The target is an AsnC family transcriptional regulator from an unclassified Lachnoclostridium, possibly just one domain of it.

Target sequence: MDCIDLSILKCLKENSRQTASMISQTINLSVSAVIERIRKLEARGLIQQYTVVLDEKQLGNDLTVFVSVRLENPRFGEEFAKEASAHVNISECYYIAGDVDYLLKIVTDSSRSLELIHDDINGMAGVSWTKTLYVLSTIKNDVSILPEEIA

Starting minibinder: MIIAVDNFRDVRRMYRYSRRHPEASKRALLGYLRFIRVLFAREPGAEQNARDVARLIRRIERQ

Predicted starting complex, target first:
């Protein structure tokens, strides 16, 4: 990745609906060169996907909770991870080093759904202990962090 | 299974935050508190915690 690629990525991160023409004007490159560089970034997998980020509050999904999970034995890890990744209300799942084994992010719309999700998690393979942490507010939630300028 | 809402202080912190930030969702806070009350009610020895949370829920509902 060179400094031109980084400049293209900065444009896309700010607004991925920018056209190649708009990006070419920002970085002083031909439209065809911008298109070619983007295609290469996609082909090598540096650009993984295009998606939309939605306002959970406007969707009514304003209950955000983190759940710390401990498994009774590491042998359950593969099955737990499979179950967690398949759950629609678990938006993030991390295998972590520390006193607990996994950290999950839950997004949902009601107390009743939160009860059901909590019961689902506690029924997953090997779960022996959970702790919930209510999210008071989300201050920052950047999807991707770009490196500093390449000299 | 152990519920790690460690004390009523965490619940009161949530209440104070909602008072300071009127943009914060009262519905979401009440939803979480109702969920936590159910978890305390299920936990042997945590019945007083469930009652304390229930009182806080009523206090928030009145504001």
């Amino acid at each position: 990745m060179d400094c031109i690629d980084l400049s293209i990525l900065k444009c896309l991160k700010e607004n991925s609906r920018q056209t190649a023409s708009m990006i070419s004007q920002t970085i002083n490159l031909s439209v065809s060169a911008v298109i070619e560089r983007i295609r290469k970034l996609e082909a090598r997998g540096l650009i993984q996907q295009y998606t939309v980020v939605l306002d959970e509050k406007q969707l009514g999904n304003d209950l955000t909770v983190f759940v710390s999970v401990r498994l009774e034995n590491p042998r359950f890890g593969e099955e737990f991870a499979k179950e967690a990744s398949a759950h629609v209300n678990i938006s993030e799942c991390y295998y972590i080093a520390g006193d607990v084994d996994y950290l999950l992010k839950i997004v949902t719309d009601s107390s009743r759904s939160l009860e059901l999700i909590h019961d689902d998690i506690n029924g997953m393979a090997g779960v022996s202990w959970t702790k919930t942490l209510y999210v008071l507010s989300t201050i920052k939630n950047d999807v991707s962090i770009l490196p500093e300028e390449i000299a | 299974m152990i519920i790690a809402v460690d004390n009523f202080r965490d619940v009161r912190r949530m209440y104070r935050y909602s008072r300071r930030h009127p943009e914060a969702s009262k519905r979401a806070l009440l939803g979480y508190l109702r969920f936590i009350r159910v978890l305390f009610a299920r936990e042997p020895g945590a019945e007083q915690n469930a009652r304390d949370v229930a009182r806080l829920i009523r206090r928030i509902e009145r504001q």

Nothing here is measured: every structure and every effect on binding is a computed prediction.

## Step 1: Positions 13 and 23

The binder takes two replacements, arginine 13 to isoleucine and glutamate 23 to lysine. Arg13, in its first helix, grazes target Leu136; Glu23, in a loop, grazes target Lys57. The ranking is essentially unchanged, and the starting design remains the baseline. Ile13 still brushes Leu136 and Lys23 has no lasting contact, so little seems to be at stake.

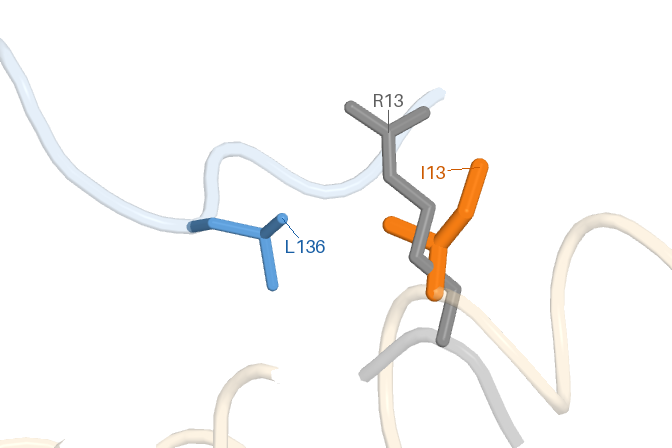
Arginine 13 to isoleucine beside Leu136, with the old side chain gray, the new one orange and target residues blue. The close-ups each come from a single predicted structure, whose polar contacts are dashed; the text counts only contacts that most of the models share.

## Step 2: Positions 25, 31 and 35

Serine 25 goes to glycine, glycine 31 to leucine and phenylalanine 35 to lysine. Ser25 hydrogen-bonds to target Asp62. In the binder's second helix, Gly31 and Phe35 make backbone hydrogen bonds to target Ser111, and the ring lies against Leu114, Glu115, His118 and Thr132. The variant ranks lower and cannot be placed reliably. A charge on this partly nonpolar patch, crowding at 31 or the missing serine could each be responsible.

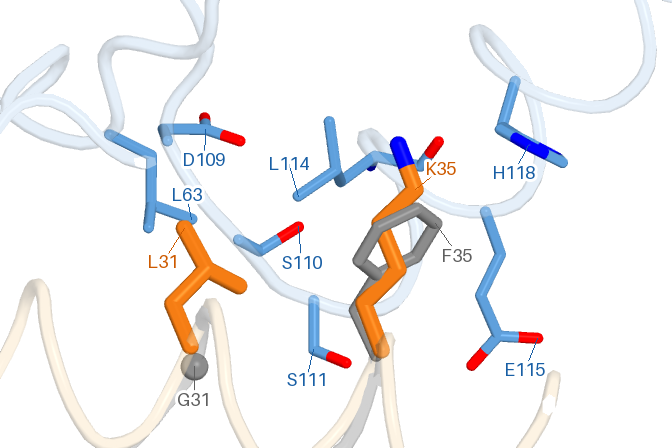
Phenylalanine 35 to lysine and glycine 31 to leucine, laid onto the earlier pose near target Leu63, Ser111 and Leu114.

## Step 3: Positions 3, 35 and 39

Isoleucine 3 becomes glutamate, phenylalanine 35 tryptophan and leucine 39 isoleucine. Ile3, in the binder's strand, skims target His118 and Thr130, while Phe35 and Leu39 both rest on His118. This is a poorer predicted binder. Its pose is uncertain; tryptophan may be too bulky for the site.

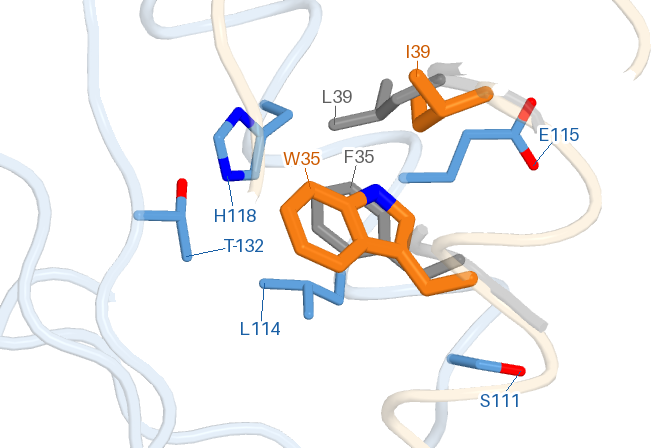
Phenylalanine 35 to tryptophan and leucine 39 to isoleucine near target Leu114, Glu115 and His118.

## Step 4: Positions 3, 27 and 35

Phenylalanine 35 to tryptophan now comes with isoleucine 3 to threonine and arginine 27 to histidine. Arg27, in the second helix, forms a salt bridge with target Asp62 and a hydrogen bond to the Asp109 backbone. The design ranks lower, with no dependable pose. Tryptophan is again suspect, but histidine, shorter and mostly neutral, is also an unlikely stand-in for arginine.

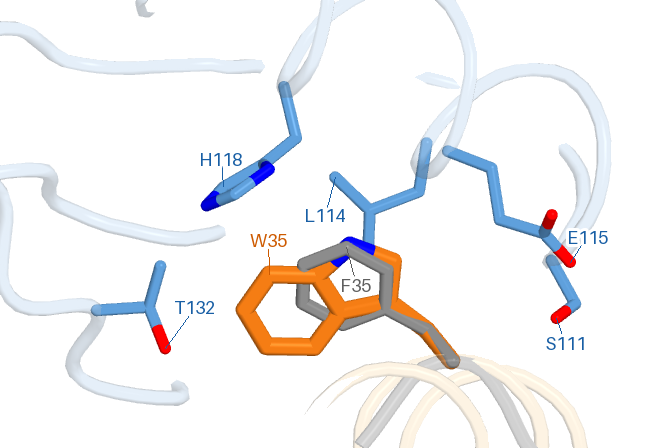
Phenylalanine 35 to tryptophan, laid onto the earlier pose by target Leu114, His118 and Thr132.

## Step 5: Positions 12, 13 and 59

Arginine 12 changes to glutamine, arginine 13 to glutamate and arginine 59, in the third helix, to isoleucine. Only Arg13 reaches the target, glancing off Leu136. The result ranks higher and becomes the baseline. No new residue holds a contact, so contacts do not explain the gain. Trimming positive charge may help an arginine-rich binder.

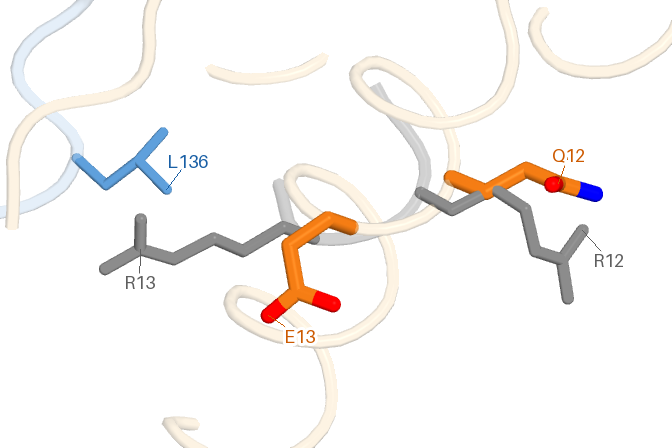
Arginine 13 to glutamate and arginine 12 to glutamine, with target Leu136.

## Step 6: Positions 27 and 35

The replacements are arginine 27 to glutamine and phenylalanine 35 to proline. Arg27 pairs with target Asp62, and Phe35 in this baseline covers Leu114, Glu115, His118 and Tyr134. A far poorer predicted binder results, without a credible pose. Proline probably disrupts the helix, and glutamine cannot form a salt bridge.

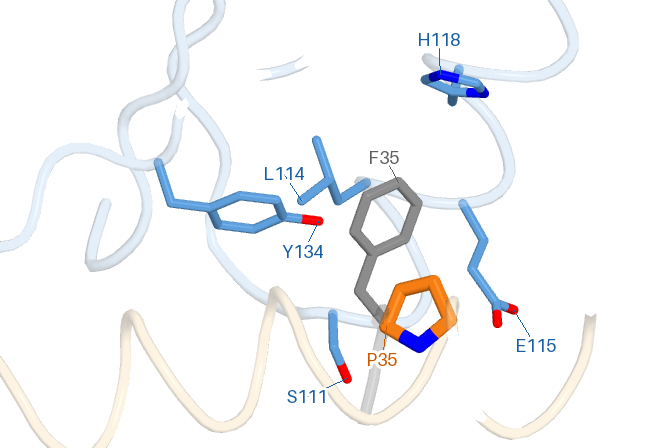
Phenylalanine 35 to proline near target Leu114, His118 and Tyr134.

## Step 7: Positions 13, 45 and 46

Glutamate 13 goes to lysine and, in a loop, glycine 45 to aspartate and alanine 46 to glycine. None holds a target contact. The variant ranks lower, although Lys13 now lies against target Leu136 and binder Tyr17 hydrogen-bonds to that leucine's backbone. The cost may lie in the restored positive charge or the altered loop.

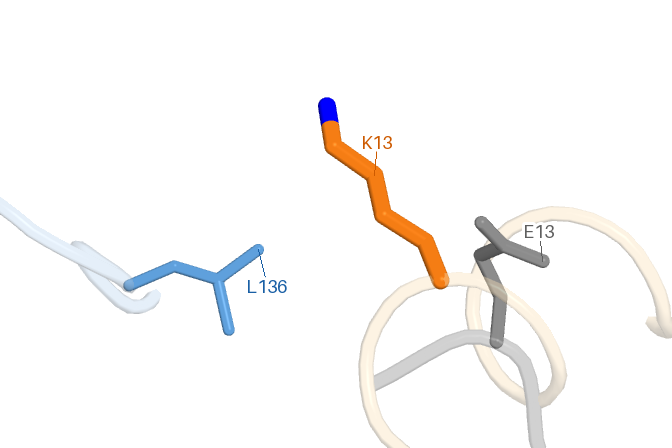
Glutamate 13 to lysine beside target Leu136.

## Step 8: Positions 4 and 35

Alanine 4, a loop residue touching target Lys131, becomes leucine; phenylalanine 35, on the patch around target Leu114, becomes isoleucine. The design ranks about level, and the baseline stays. Leu4 keeps Lys131, while Ile35 keeps Leu114 and Glu115 but misses His118 and Tyr134. A sizeable aliphatic group apparently can serve in place of the ring.

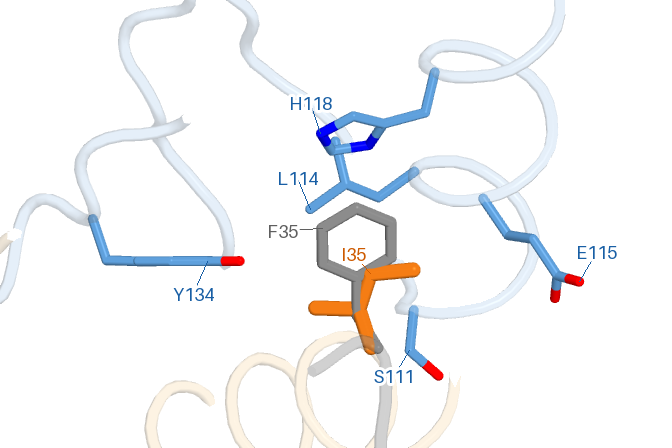
Phenylalanine 35 to isoleucine among target Leu114, Glu115, His118 and Tyr134.

## Step 9: Positions 28 and 38

In the second helix, alanine 28 changes to isoleucine and valine 38 to asparagine. They touch target Asp62 and Glu115, respectively. The ranking hardly moves, and neither is kept. Both contacts persist, and Asn38 adds a hydrogen bond to Glu115, which may do little more than replace one to water.

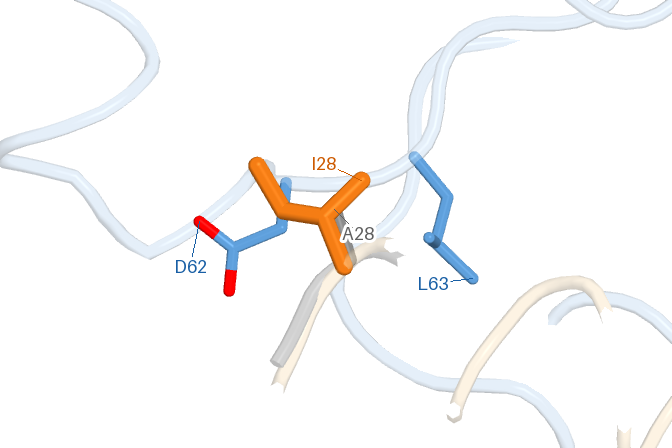
Alanine 28 to isoleucine by target Asp62 and Leu63.

## Step 10: Positions 4, 32 and 35

Alanine 4 goes to valine, tyrosine 32 to leucine and phenylalanine 35 to serine. Ala4 and Phe35 sit as before. Tyr32, in the second helix, spans target Leu63, Val65 and Tyr134 through Leu136, hydrogen-bonding to the backbones of Thr64 and Val135. The combination is a poorer predicted binder. Val4 adds target Leu133, but Leu32 retains only Leu63 and Ser35 only Leu114. Shrinking both rings together may leave too much nonpolar surface uncovered.

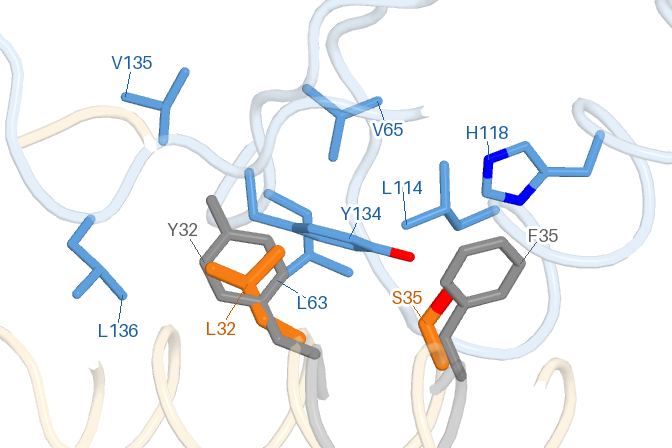
Tyrosine 32 to leucine and phenylalanine 35 to serine near target Leu63, Leu114 and Tyr134.

## Step 11: Positions 32, 35 and 39

Tyrosine 32 becomes tryptophan, phenylalanine 35 glycine and leucine 39 isoleucine. Together the old residues stretch from target Leu63 across Tyr134 to His118. This variant ranks far lower, and its placement is unreliable. Glycine removes the side chain and tends to loosen helices, while tryptophan may crowd the site.

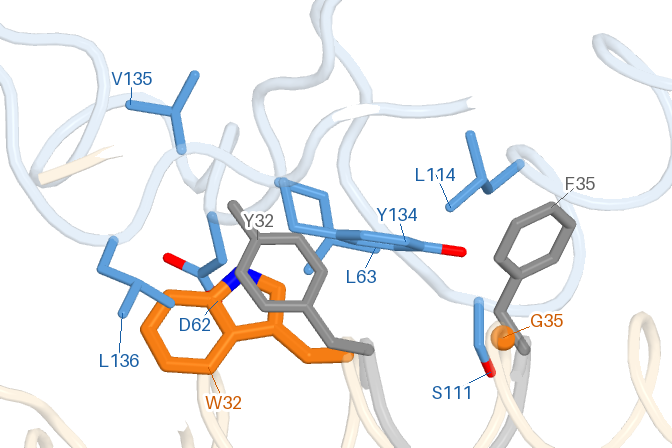
Tyrosine 32 to tryptophan and phenylalanine 35 to glycine near target Leu63, Leu114 and Tyr134.

## Step 12: Positions 32 and 49

Tyrosine 32 to leucine is paired with asparagine 49 to aspartate. Tyr32 has its broad footprint around target Val65 and Tyr134; Asn49, in the third helix, has no steady partner. The pair makes a far better predicted binder and is carried forward. Leu32 touches just Leu63 and Tyr134, Asp49 stays clear, and binder Tyr17 settles against target Ser137. Leucine may fit more easily provided Phe35 remains, unlike in step 10, though the added negative charge could also contribute.

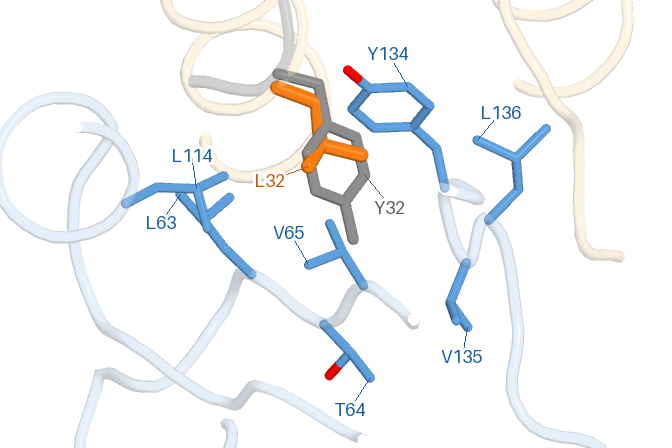
Tyrosine 32 to leucine among target Leu63, Val65 and Tyr134.

## Step 13: Positions 24 and 31

Alanine 24 changes to leucine and glycine 31 to alanine. Ala24, in a loop, holds no contact, and Gly31 only skirts target Leu63 and Ser111. The design ranks higher, giving a new baseline. Leu24 reaches target Leu136 and Ala31 meets Leu63. Binder Met14 regains target Tyr134, although Arg42 loses its salt bridge to target Glu115. Both replacements plausibly bury more nonpolar surface, and alanine may steady the helix.

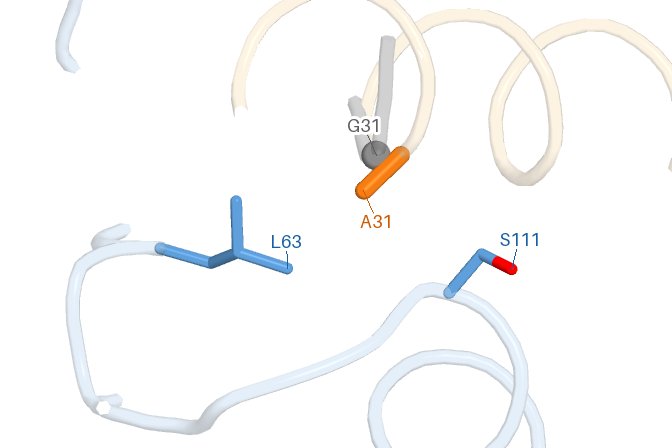
Glycine 31 to alanine beside target Leu63 and Ser111.

## Step 14: Positions 17, 23 and 24

Tyrosine 17 goes to arginine, glutamate 23 to asparagine and leucine 24 to alanine. Tyr17, in the first helix, and Leu24 flank target Leu136; Tyr17 also hydrogen-bonds to Ser137, and Glu23 makes a backbone hydrogen bond with target Lys57. The ranking falls much lower. Arg17 retains only Leu136, and the other two lose contact. Thinner cover around Leu136 is a likely cause.

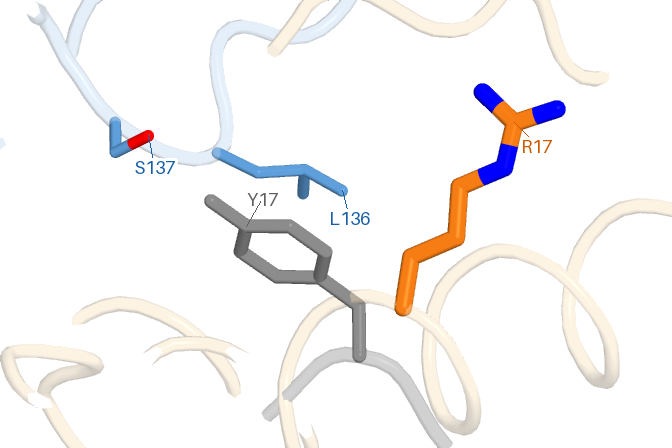
Tyrosine 17 to arginine by target Leu136 and Ser137.

## Step 15: Positions 32 and 38

Leucine 32, resting on target Leu63, returns to tyrosine, and valine 38, against target Glu115, becomes lysine. The outcome is a far poorer predicted binder. Tyr32 reaches Val65, Leu114, Thr132 and Tyr134, and Lys38 forms a salt bridge with Glu115, yet binder Leu24 and Ala31 lose their contacts. The larger ring may push its neighbors away, which would agree with step 12, but lysine's share is unknown.

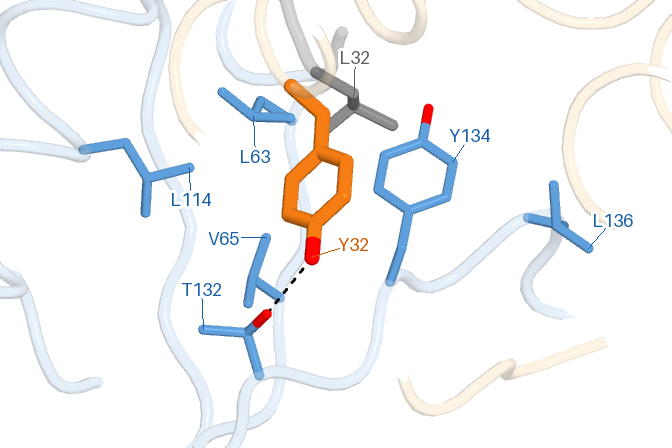
Leucine 32 to tyrosine among target Leu63, Val65, Thr132 and Tyr134.

## Step 16: Positions 2, 17 and 39

Isoleucine 2 changes to tyrosine, tyrosine 17 to asparagine and leucine 39 to threonine. Ile2, in the strand, nestles against target Phe66, Leu133 and Val135; Tyr17 covers Leu136 and Ser137, and Leu39 meets His118. The variant ranks far lower. Tyr2 shifts to target Ser68 and Val100, and binder Met1 loses its backbone bonds to Leu136 and Ser137, suggesting a displaced strand. Asn17 scarcely reaches Leu136, and Thr39 lets go.

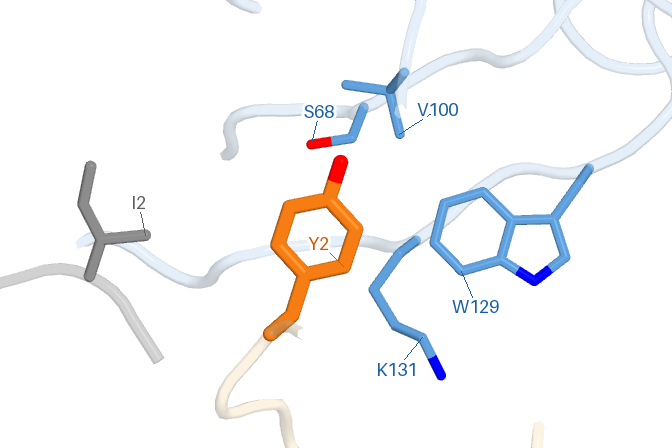
Isoleucine 2 to tyrosine near target Ser68 and Val100, with the old binder laid onto the new pose.

## Step 17: Positions 4 and 34

Alanine 4 becomes aspartate and arginine 34, in the second helix, serine. Ala4 lightly brushes target Lys131 through Leu133, and Arg34 brushes Ser111. Predicted binding is far poorer, with no trustworthy pose. Such faint contacts do not explain the drop; a charge near the target's strand may be costly.

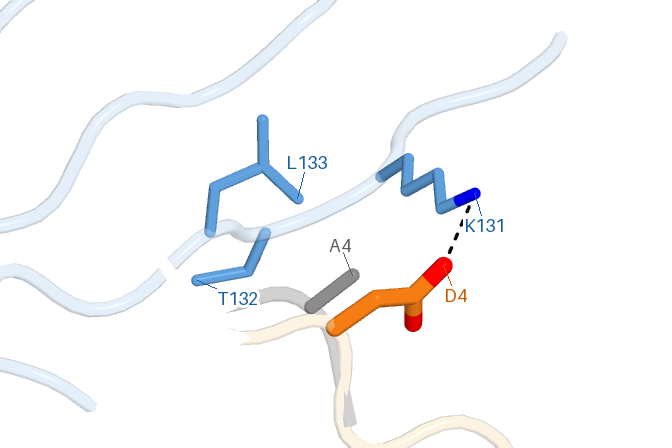
Alanine 4 to aspartate by target Lys131, Thr132 and Leu133.

## Step 18: Positions 6 and 24

Aspartate 6 goes to tryptophan and leucine 24 to valine. Both lie in loops, Asp6 forming a salt bridge with target Lys131 and Leu24 touching Leu136. The design ranks alongside the baseline, which stays. Trp6 leans on Lys131 and Val24 still reaches Leu136, so nonpolar contact may make up for the lost ion pair.

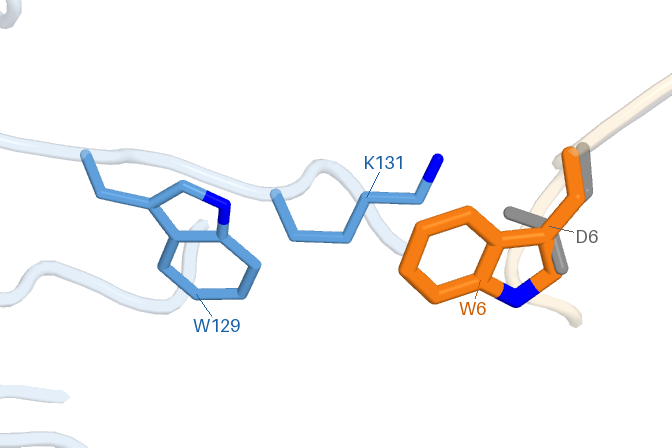
Aspartate 6 to tryptophan near target Trp129 and Lys131.

## Step 19: Positions 2 and 27

Isoleucine 2 changes to leucine and arginine 27 to isoleucine. Ile2 sits on target Phe66, Leu133 and Val135, while Arg27 holds Asp62 and the Asp109 backbone. The pair ranks lower. Leu2 keeps its partners and adds Tyr134, whereas Ile27 loses both polar links, making it the likelier cause.

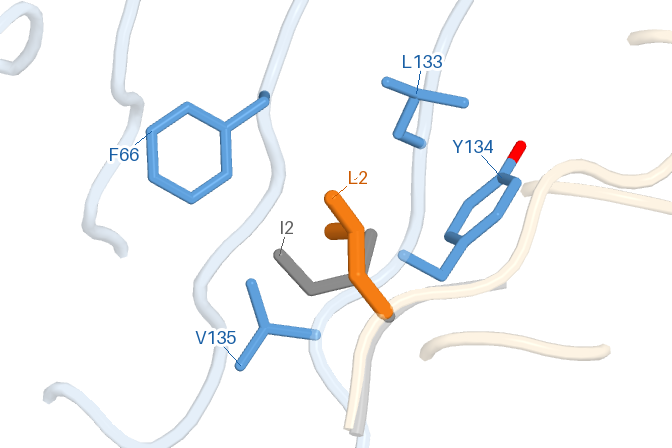
Isoleucine 2 to leucine among target Phe66, Leu133, Tyr134 and Val135.

## What the predictions favor

The best design comes from step 13 and carries the replacements of steps 5, 12 and 13. It ranks far higher than the start, with a confidently predicted interface.

Final sequence: MIIAVDNFRDVQEMYRYSRRHPELSKRALLALLRFIRVLFAREPGAEQDARDVARLIRIIERQ

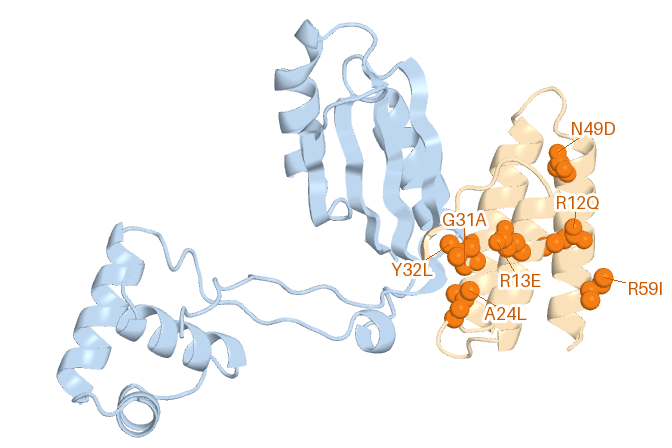
The whole final complex, target pale blue and binder pale orange, with side chains that differ from the start as orange spheres.

The predictions favor a binder strand that pairs backbone to backbone with target Tyr134, Leu136 and Ser137, with an aliphatic residue at position 2 facing Phe66, Leu133 and Val135. Binder Met14, Tyr17 and a leucine or valine at 24 enclose target Leu136. Along the second helix, the preferred pattern is Arg27 for target Asp62, small Ala31 and medium-sized Leu32 for Leu63, phenylalanine or isoleucine at 35 for Leu114, and Leu39 for His118. Binder Arg42 adds a salt bridge to target Asp119.

Since replacements always come in groups, individual effects remain inferences. The predictions argue against tryptophan, lysine, proline or very small residues at 35, large rings at 2 and 32, aspartate at 4, and giving up Tyr17 or Arg27. They lean toward less positive charge on the binder, and toward side chains that fit alongside their neighbors over those that simply touch more of the target.